The target was a tail fiber protein: MIERENVNVMVELGDRVKVDNPVDLQLKLNQLGQRLVDRLPTGYNVKLVRDGQFSFLLGIISQRGIVEQQFGIQWNPVSKFVTWAGVL

The starting nanobody (VHH), numbered sequentially along the chain, was: QVQLVESGGGLVQAGGSLRLSCAASGYKYPIYFIGWFRQAPGKEREGVAAMEWDSGYTLYADSVKGRFTISRDKGKNTVYLQMDSLKPEDTATYYCAANELDGHRILPYHWGQGTQVTVSS

In silico complex, binder last:
């Protein structure tokens, strides 16, 4: 079970972030994942997987390699904003 | 540690072309993303073009679409940036950057030292 504090950090990092292009998007999402890993229990990891041209799945991976939670992330190429689309 | 060595920069007139190369070595895990970022004096670094290494899926900044092409040579662990129809606005230090994928874990980016591209009017 993901702690409420960790979920809040992801929302803050992902909500209304403006990204100028999709190359920067990949870098920024990787940075988001690293910051989340820092707040998770030892041995947990974060996986970012492309799910569409401008959409991604961010997975929380246990020490044993099990996906415990997954979030959707979308980038709007017109508005340039990243939006939170996952289920907690 | 991952080492990224850029080459191919230089001085070119507007409308000209250059081809940048980035040779990657020293990685412990498979490369996940590799690509090019640039920074002009007084400006923030911005993404230019990148590739998911295994799939060959490519990404471009809108400002370079149609003019720049990223490609790879898997046998040499090398990525290329063909830059055509160069404009003075493309003048910048160009950096190669790549990260690795350790099973499910995406690792931080490694950065090259940069190569200068100068486009004169």
């Amino acid at each position: 079970m993901i702690e409420r504090e960790n979920v809040n950090v992801m929302v803050e990092l992902g909500d209304r972030v403006k990204v100028d292009n999709p190359v920067d998007l990949q870098l920024k999402l990787n940075q988001l994942g690293q910051r989340l890993v820092d707040r998770l229990p030892t041995g947990y990891n974060v996986k970012l997987v492309r799910d569409g041209q401008f959409s991604f799945l961010l997975g929380i991976i246990s020490q044993r390699g099990i996906v415990e939670q997954q979030f959707g992330i979308q980038w709007n190429p017109v508005s340039k904003f990243v939006t939170w689309a996952g289920v907690l | 540690q991952v080492q990224l060595v850029e080459s191919g920069g230089g001085l070119v007139q507007a409308g000209g072309s250059l081809r940048l190369s980035c040779a990657a070595s020293g990685y412990k895990y498979p490369i996940y993303f590799i690509g090019w970022f640039r920074q002009a004096p007084g400006k923030e670094r911005e993404g230019v073009a990148a590739m998911e290494w295994d799939s060959g899926y490519t990404l471009y900044a809108d400002s370079v679409k149609g003019r720049f092409t990223i490609s790879r040579d898997k046998g040499k662990n090398t990525v290329y940036l063909q830059m055509d129809s160069l404009k003075p606005e493309d003048t910048a230090t160009y950096y190669c950057a790549a990260n690795e994928l350790d099973g499910h874990r995406i690792l931080p980016y490694h950065w090259g030292q940069g190569t200068q591209v100068t486009v004169s009017s």

All structures here were computed, so read every effect on binding as a prediction, not a measurement.

The first mutant combined L59M in CDR2 with H104Y in CDR3. The binder's Leu59 lay against target Pro22 and Arg50, and its His104 against target Lys47 and Ile61. The pair ranked about level with the starting design, which stayed on as the template. Met59 touched target Pro22 and Val23, while Tyr104 kept the histidine's partners. Swapping one flexible nonpolar chain and one ring for similar groups probably changed little.

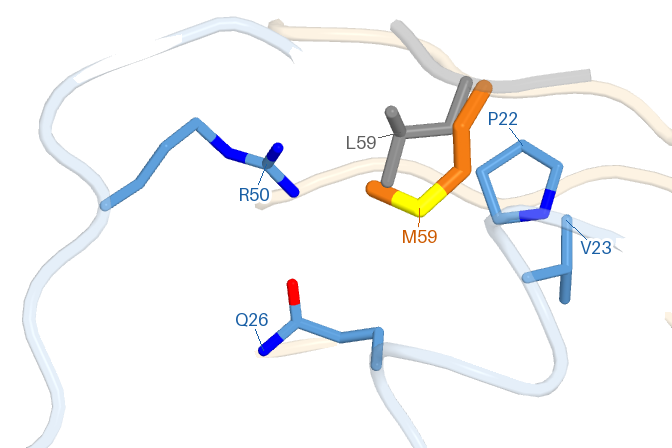
L59M beside target Pro22, Val23, Gln26 and Arg50, with the old side chain in gray, the new one in orange and the target's residues in blue. These views use one predicted model apiece and draw its polar contacts as dashes; a bond that most other predictions lack is treated as absent in the text.

L59K put a positive charge in place of the leucine that met target Pro22 and Arg50. Predicted binding was far weaker, and the nanobody could not be placed reliably on the target. A lysine there would plausibly be repelled by the arginine and poorly solvated next to the proline.

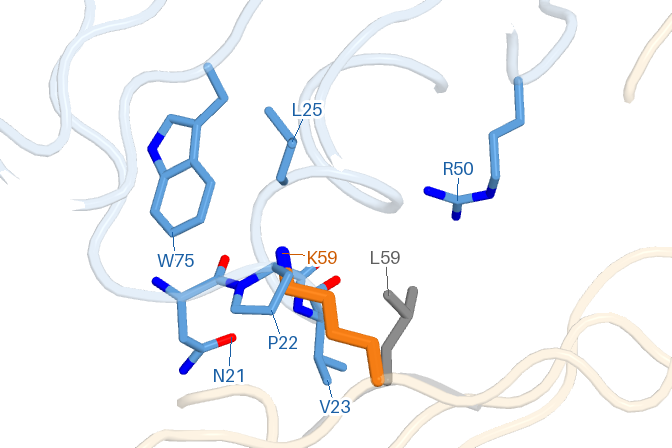
L59K overlaid on the template's pose, near target Pro22, Val23 and Arg50.

L59D brought the opposite charge to the same spot, along with L107I at a CDR3 leucine that only grazed target Asn30 and Gln34. This mutant ranked far worse and gave no dependable binding orientation. The two mutations cannot be separated, but alongside L59K the result suggested that position 59 needed a nonpolar side chain, even with a target arginine nearby.

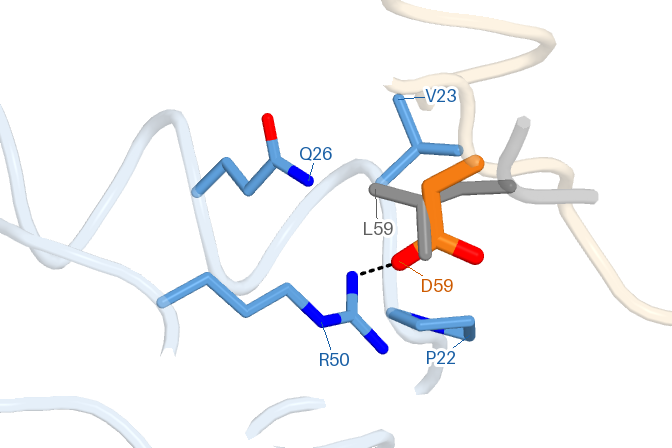
L59D with target Pro22, Val23, Gln26 and Arg50.

Next came Y32F in CDR1 with A50V in CDR2. Tyr32 hydrogen-bonded to the backbone of target Leu48, and Ala50 sat against target Val23. The result was a large predicted loss, with a complex too uncertain to read contacts from. Removing the tyrosine hydroxyl may have cost the hydrogen bond, the branched valine may have crowded the target helix, or both.

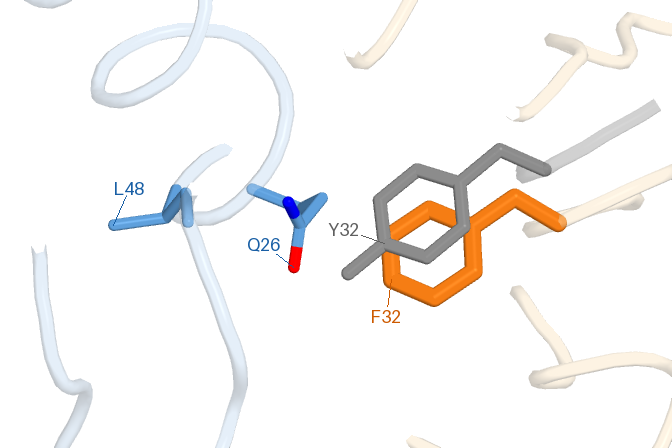
Y32F next to target Gln26 and Leu48.

P108L replaced the CDR3 proline that rested on target Gln34. It was inferior by the score, and no trustworthy arrangement of the two chains emerged. Proline restricts the backbone, so it may have held the loop in a shape that leucine could not maintain.

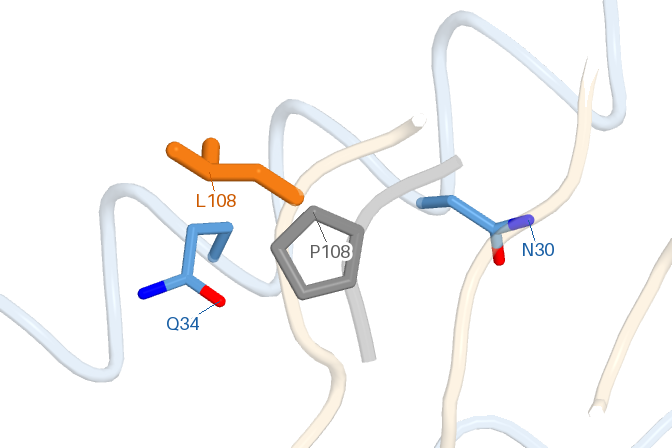
P108L alongside target Asn30 and Gln34.

L59F placed an aromatic ring where the binder's leucine touched target Pro22 and Arg50. The mutation was predicted to impair binding and left the nanobody's placement unresolved. Being hydrophobic was apparently not enough here, perhaps because a broad, rigid ring fitted less easily than an aliphatic chain.

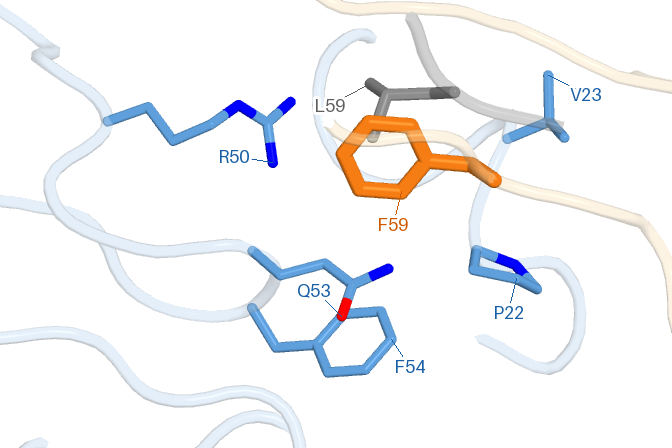
L59F among target Pro22, Val23, Arg50, Gln53 and Phe54.

In CDR1, F33D exchanged a phenylalanine lying against target Gln26 for a small acid. It ranked worse. Asp33 still reached that glutamine, and the binder's Arg105 picked up a contact with target Val37. Aspartate offers much less surface than the ring and is costly to pull out of water, which likely outweighed the added contact.

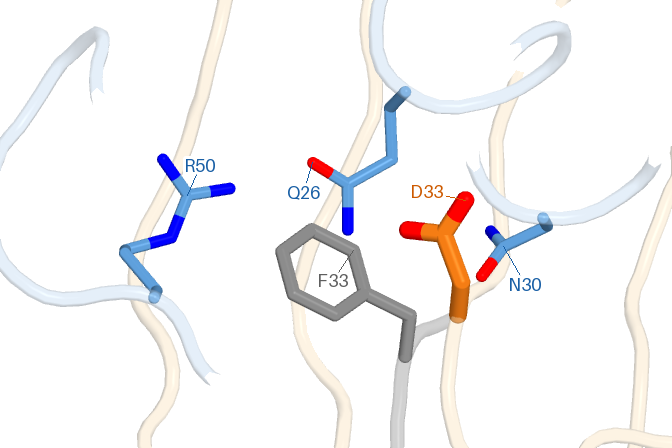
F33D with target Gln26, Asn30 and Arg50.

L107F and Y109K changed two CDR3 residues together. Leu107 only skimmed target Asn30 and Gln34, whereas Tyr109 pressed against Leu27 and Asn30 on the target helix. Predicted binding was much weaker, with no convincing model of the complex. Putting a charge where an aromatic ring had covered the target's leucine was the likelier cause, though the bulkier Phe107 could have contributed.

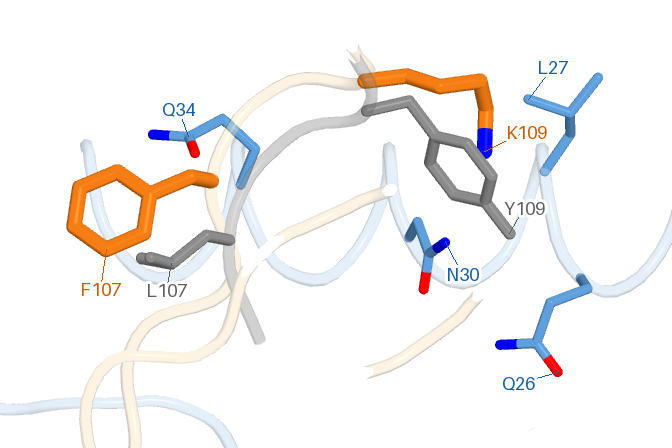
Y109K and L107F near target Gln26, Leu27, Asn30 and Gln34.

Another CDR3 pair was H104I with Y109F. His104 contacted the target's strand residues Lys47 and Ile61, and Tyr109 its helical Leu27 and Asn30. This mutant ranked better and became the template. Ile104 now lay against target Asn45 and Ile61, while Phe109 kept both of the tyrosine's partners, so those contacts did not need the hydroxyl. Both mutations made the surface more hydrophobic, which may have suited the target's isoleucine and leucine, but neither was tested alone.

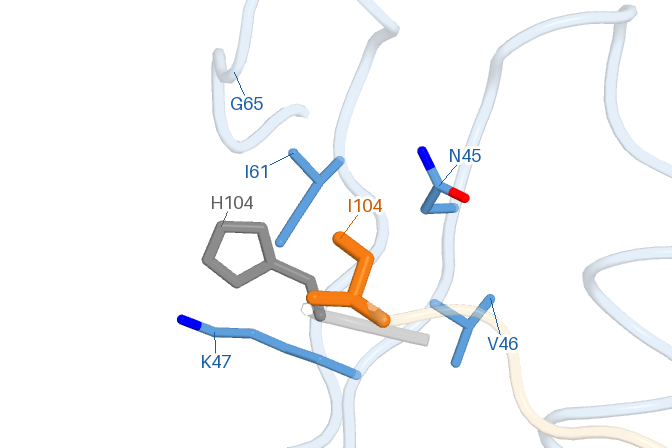
H104I beside target Asn45, Val46, Lys47 and Ile61.

On that template, A50V was paired with I106L in CDR3. Ala50 touched target Val23, and Ile106 now leaned on target Asn30. The outcome was a predicted loss. Val50 kept the alanine's partner, and Leu106 reached target Leu48 as well as Asn30, so the contacts did not explain the drop. A50V had now appeared in two losing mutants, which hinted at limited room there without proving it.

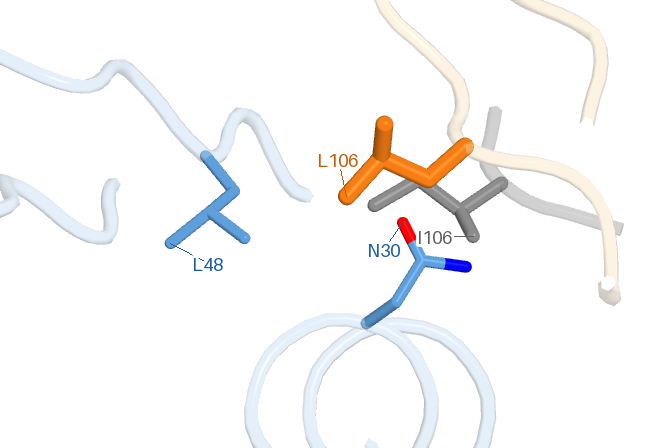
I106L with target Asn30 and Leu48.

Y32N shortened a CDR1 tyrosine that, in this template, only brushed target Gln26, Asn30 and Leu48. Predicted binding was stronger, and the mutation was carried forward. Asn32 formed a hydrogen bond to target Asn30, and the binder's Arg105 gained one to target Asn45. A compact amide that can both donate and accept hydrogen bonds probably matched this polar patch better than a loosely seated ring.

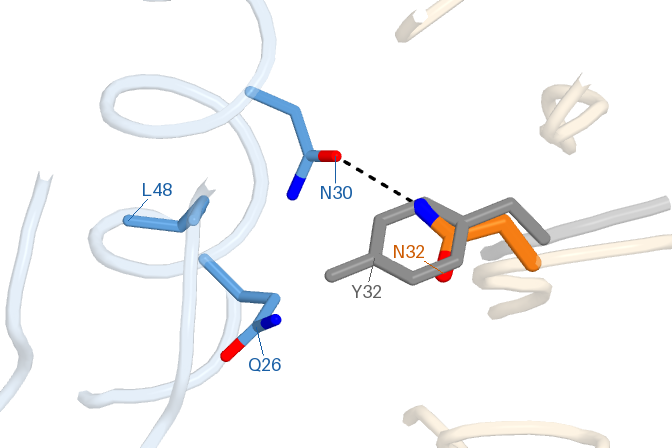
Y32N near target Gln26, Asn30 and Leu48.

L59V was then tried with E100S. Leu59 by now rested against target Gln26, while Glu100 in CDR3 had no consistent partner on the target. The mutant was superior by the score and took over as the template. Val59 settled against target Val23. In CDR3, Ile106 added contacts with target Gly33 and Gln34, and Phe109 with target Gln31, although Arg105 lost its hydrogen bond to target Asn45. A smaller aliphatic residue may have let the nanobody sit more snugly along the helix, but removing the glutamate's charge could also have reshaped CDR3.

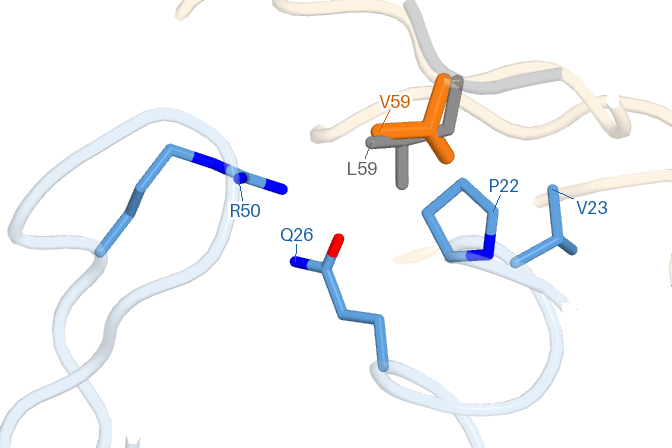
L59V beside target Pro22, Val23, Gln26 and Arg50.

F33K put a lysine in place of the CDR1 ring that covered target Gln26. It ranked far worse than the template. Lys33 still touched that glutamine, but the hydrogen bonds from binder Asn32 to target Asn30 and from binder Glu52 to target Gln26 disappeared. CDR3 contacts shifted too, with Arg105 trading target Val37 for Asn45, and Ile106 gaining target Leu48 and a backbone hydrogen bond to Gln34. Since both charges fared badly at position 33, the neutral ring probably supported the polar contacts around it.

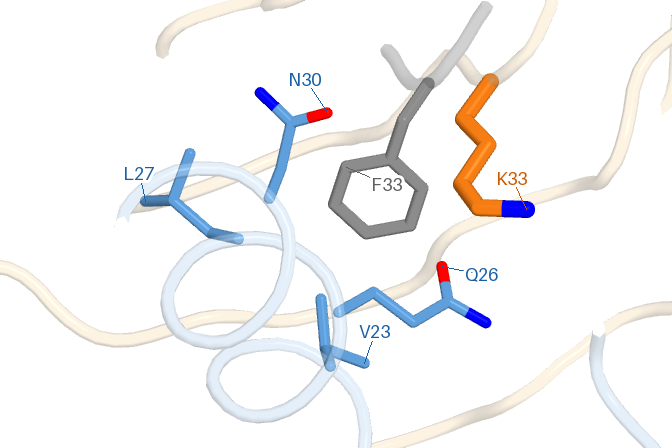
F33K with target Val23, Gln26, Leu27 and Asn30.

L107A and P108S altered two CDR3 neighbors at target Gln34, which the leucine scarcely reached and the proline lay against. Together they were predicted to impair binding severely. Ser108 made only glancing contact with the glutamine. Ala107 gained a backbone hydrogen bond to target Asn30 and Ile106 reached target Leu48, but the binder's Asn32 and Glu52 lost their hydrogen bonds to the helix, and Ile104 left target Asn45. As with P108L, a loop loosened by losing its proline would fit, though L107A may have shared the blame.

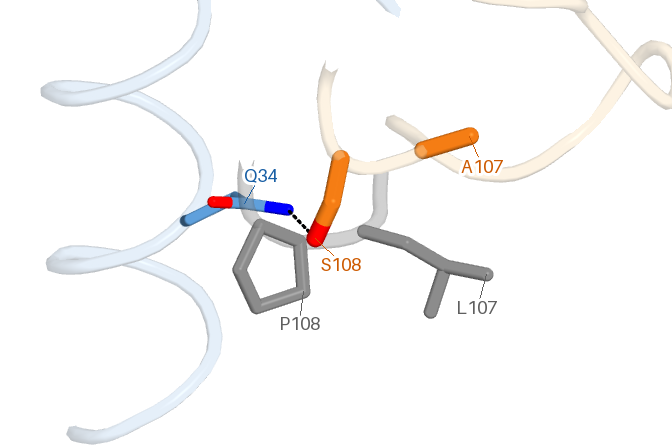
P108S and L107A next to target Gln34.

E52T in CDR2 came with I104F. Glu52 hydrogen-bonded to target Gln26 and formed a salt bridge with target Arg50, while Ile104 contacted target Asn45 and Ile61. Predicted binding was weaker. Thr52, shorter and uncharged, hardly reached the glutamine and could not keep the salt bridge. Phe104 touched target Asn45 and Lys47 but no longer Ile61, and Phe109 lost target Gln31. The missing glutamate interactions were a plausible cause, though the ring at 104 may also have mattered.

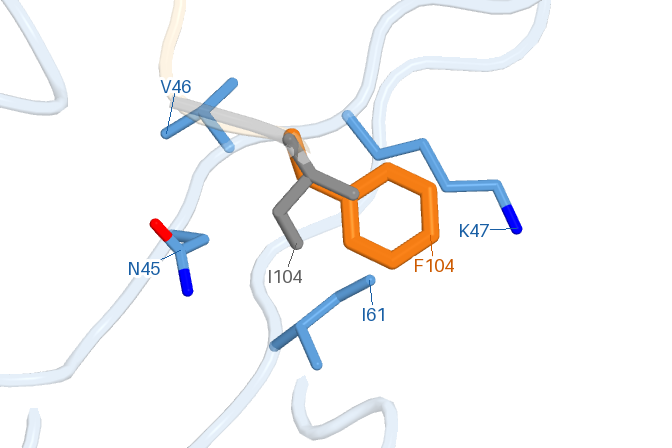
I104F among target Asn45, Val46, Lys47 and Ile61.

N32F and L107N replaced the CDR1 asparagine that hydrogen-bonded to target Asn30 and the CDR3 leucine at the fringe of target Gln34. This mutant ranked worse. Phe32 lay against target Asn30 without the hydrogen bond, and Asn107 stayed peripheral. The binder's Arg105 also lost target Val37, and Ile106 lost target Gly33 and Gln34. That was consistent with a preference for a small polar residue at 32, with the caveat that two positions changed.

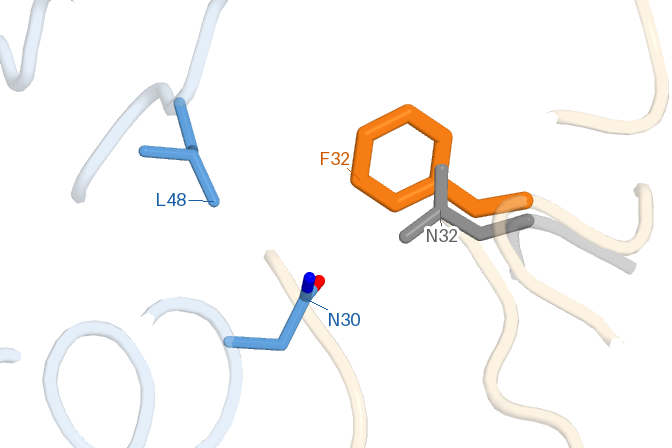
N32F beside target Asn30 and Leu48.

The best design overall carried Y32N, L59V, E100S, H104I and Y109F. It ranked far better than the starting nanobody, and its interface was predicted with moderate confidence.

Its sequence was: QVQLVESGGGLVQAGGSLRLSCAASGYKYPINFIGWFRQAPGKEREGVAAMEWDSGYTVYADSVKGRFTISRDKGKNTVYLQMDSLKPEDTATYYCAANSLDGIRILPFHWGQGTQVTVSS

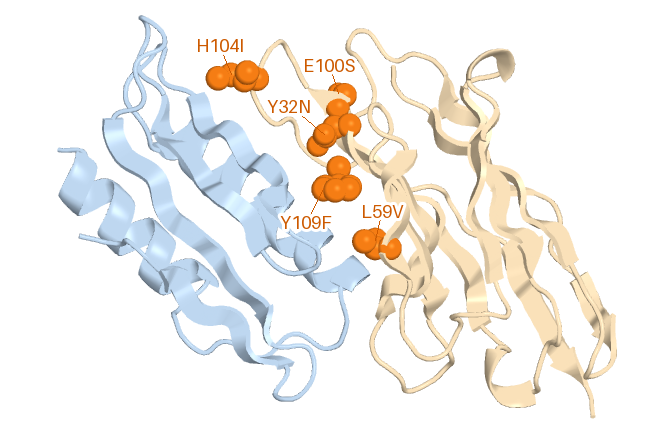
The whole final complex, with the target in pale blue, the binder in pale orange and the side chains that differ from the start as orange spheres.

Taken together, the predictions favored a binder that covered the target's helical Val23 and Leu27 with nonpolar side chains. Ala50 and Val59 met the valine, Phe109 and framework Trp111 met the leucine, and framework Phe37 spanned both. The backbone of binder Gly47 added hydrogen bonds to target Asn21 and Asp24. In CDR3, Arg105, Ile106 and Pro108 followed the target helix from Asn30 to Val37, while an aliphatic Ile104 reached target Asn45 and Ile61 on the strands.

At the polar part of the site, the predictions favored matched partners: the amides of Asn32 and Asn99 for target Asn30, and the acid of Glu52 for target Gln26 and Arg50, with the Phe33 ring alongside. Only Y32N was isolated as a gain, since the other retained mutations arrived in pairs. Single mutations argued against either charge at binder position 33, lysine or phenylalanine at 59, and leucine in place of Pro108. Paired mutations argued more tentatively against enlarging Ala50, removing Glu52, or placing phenylalanine at 32, aspartate at 59 or lysine at 109.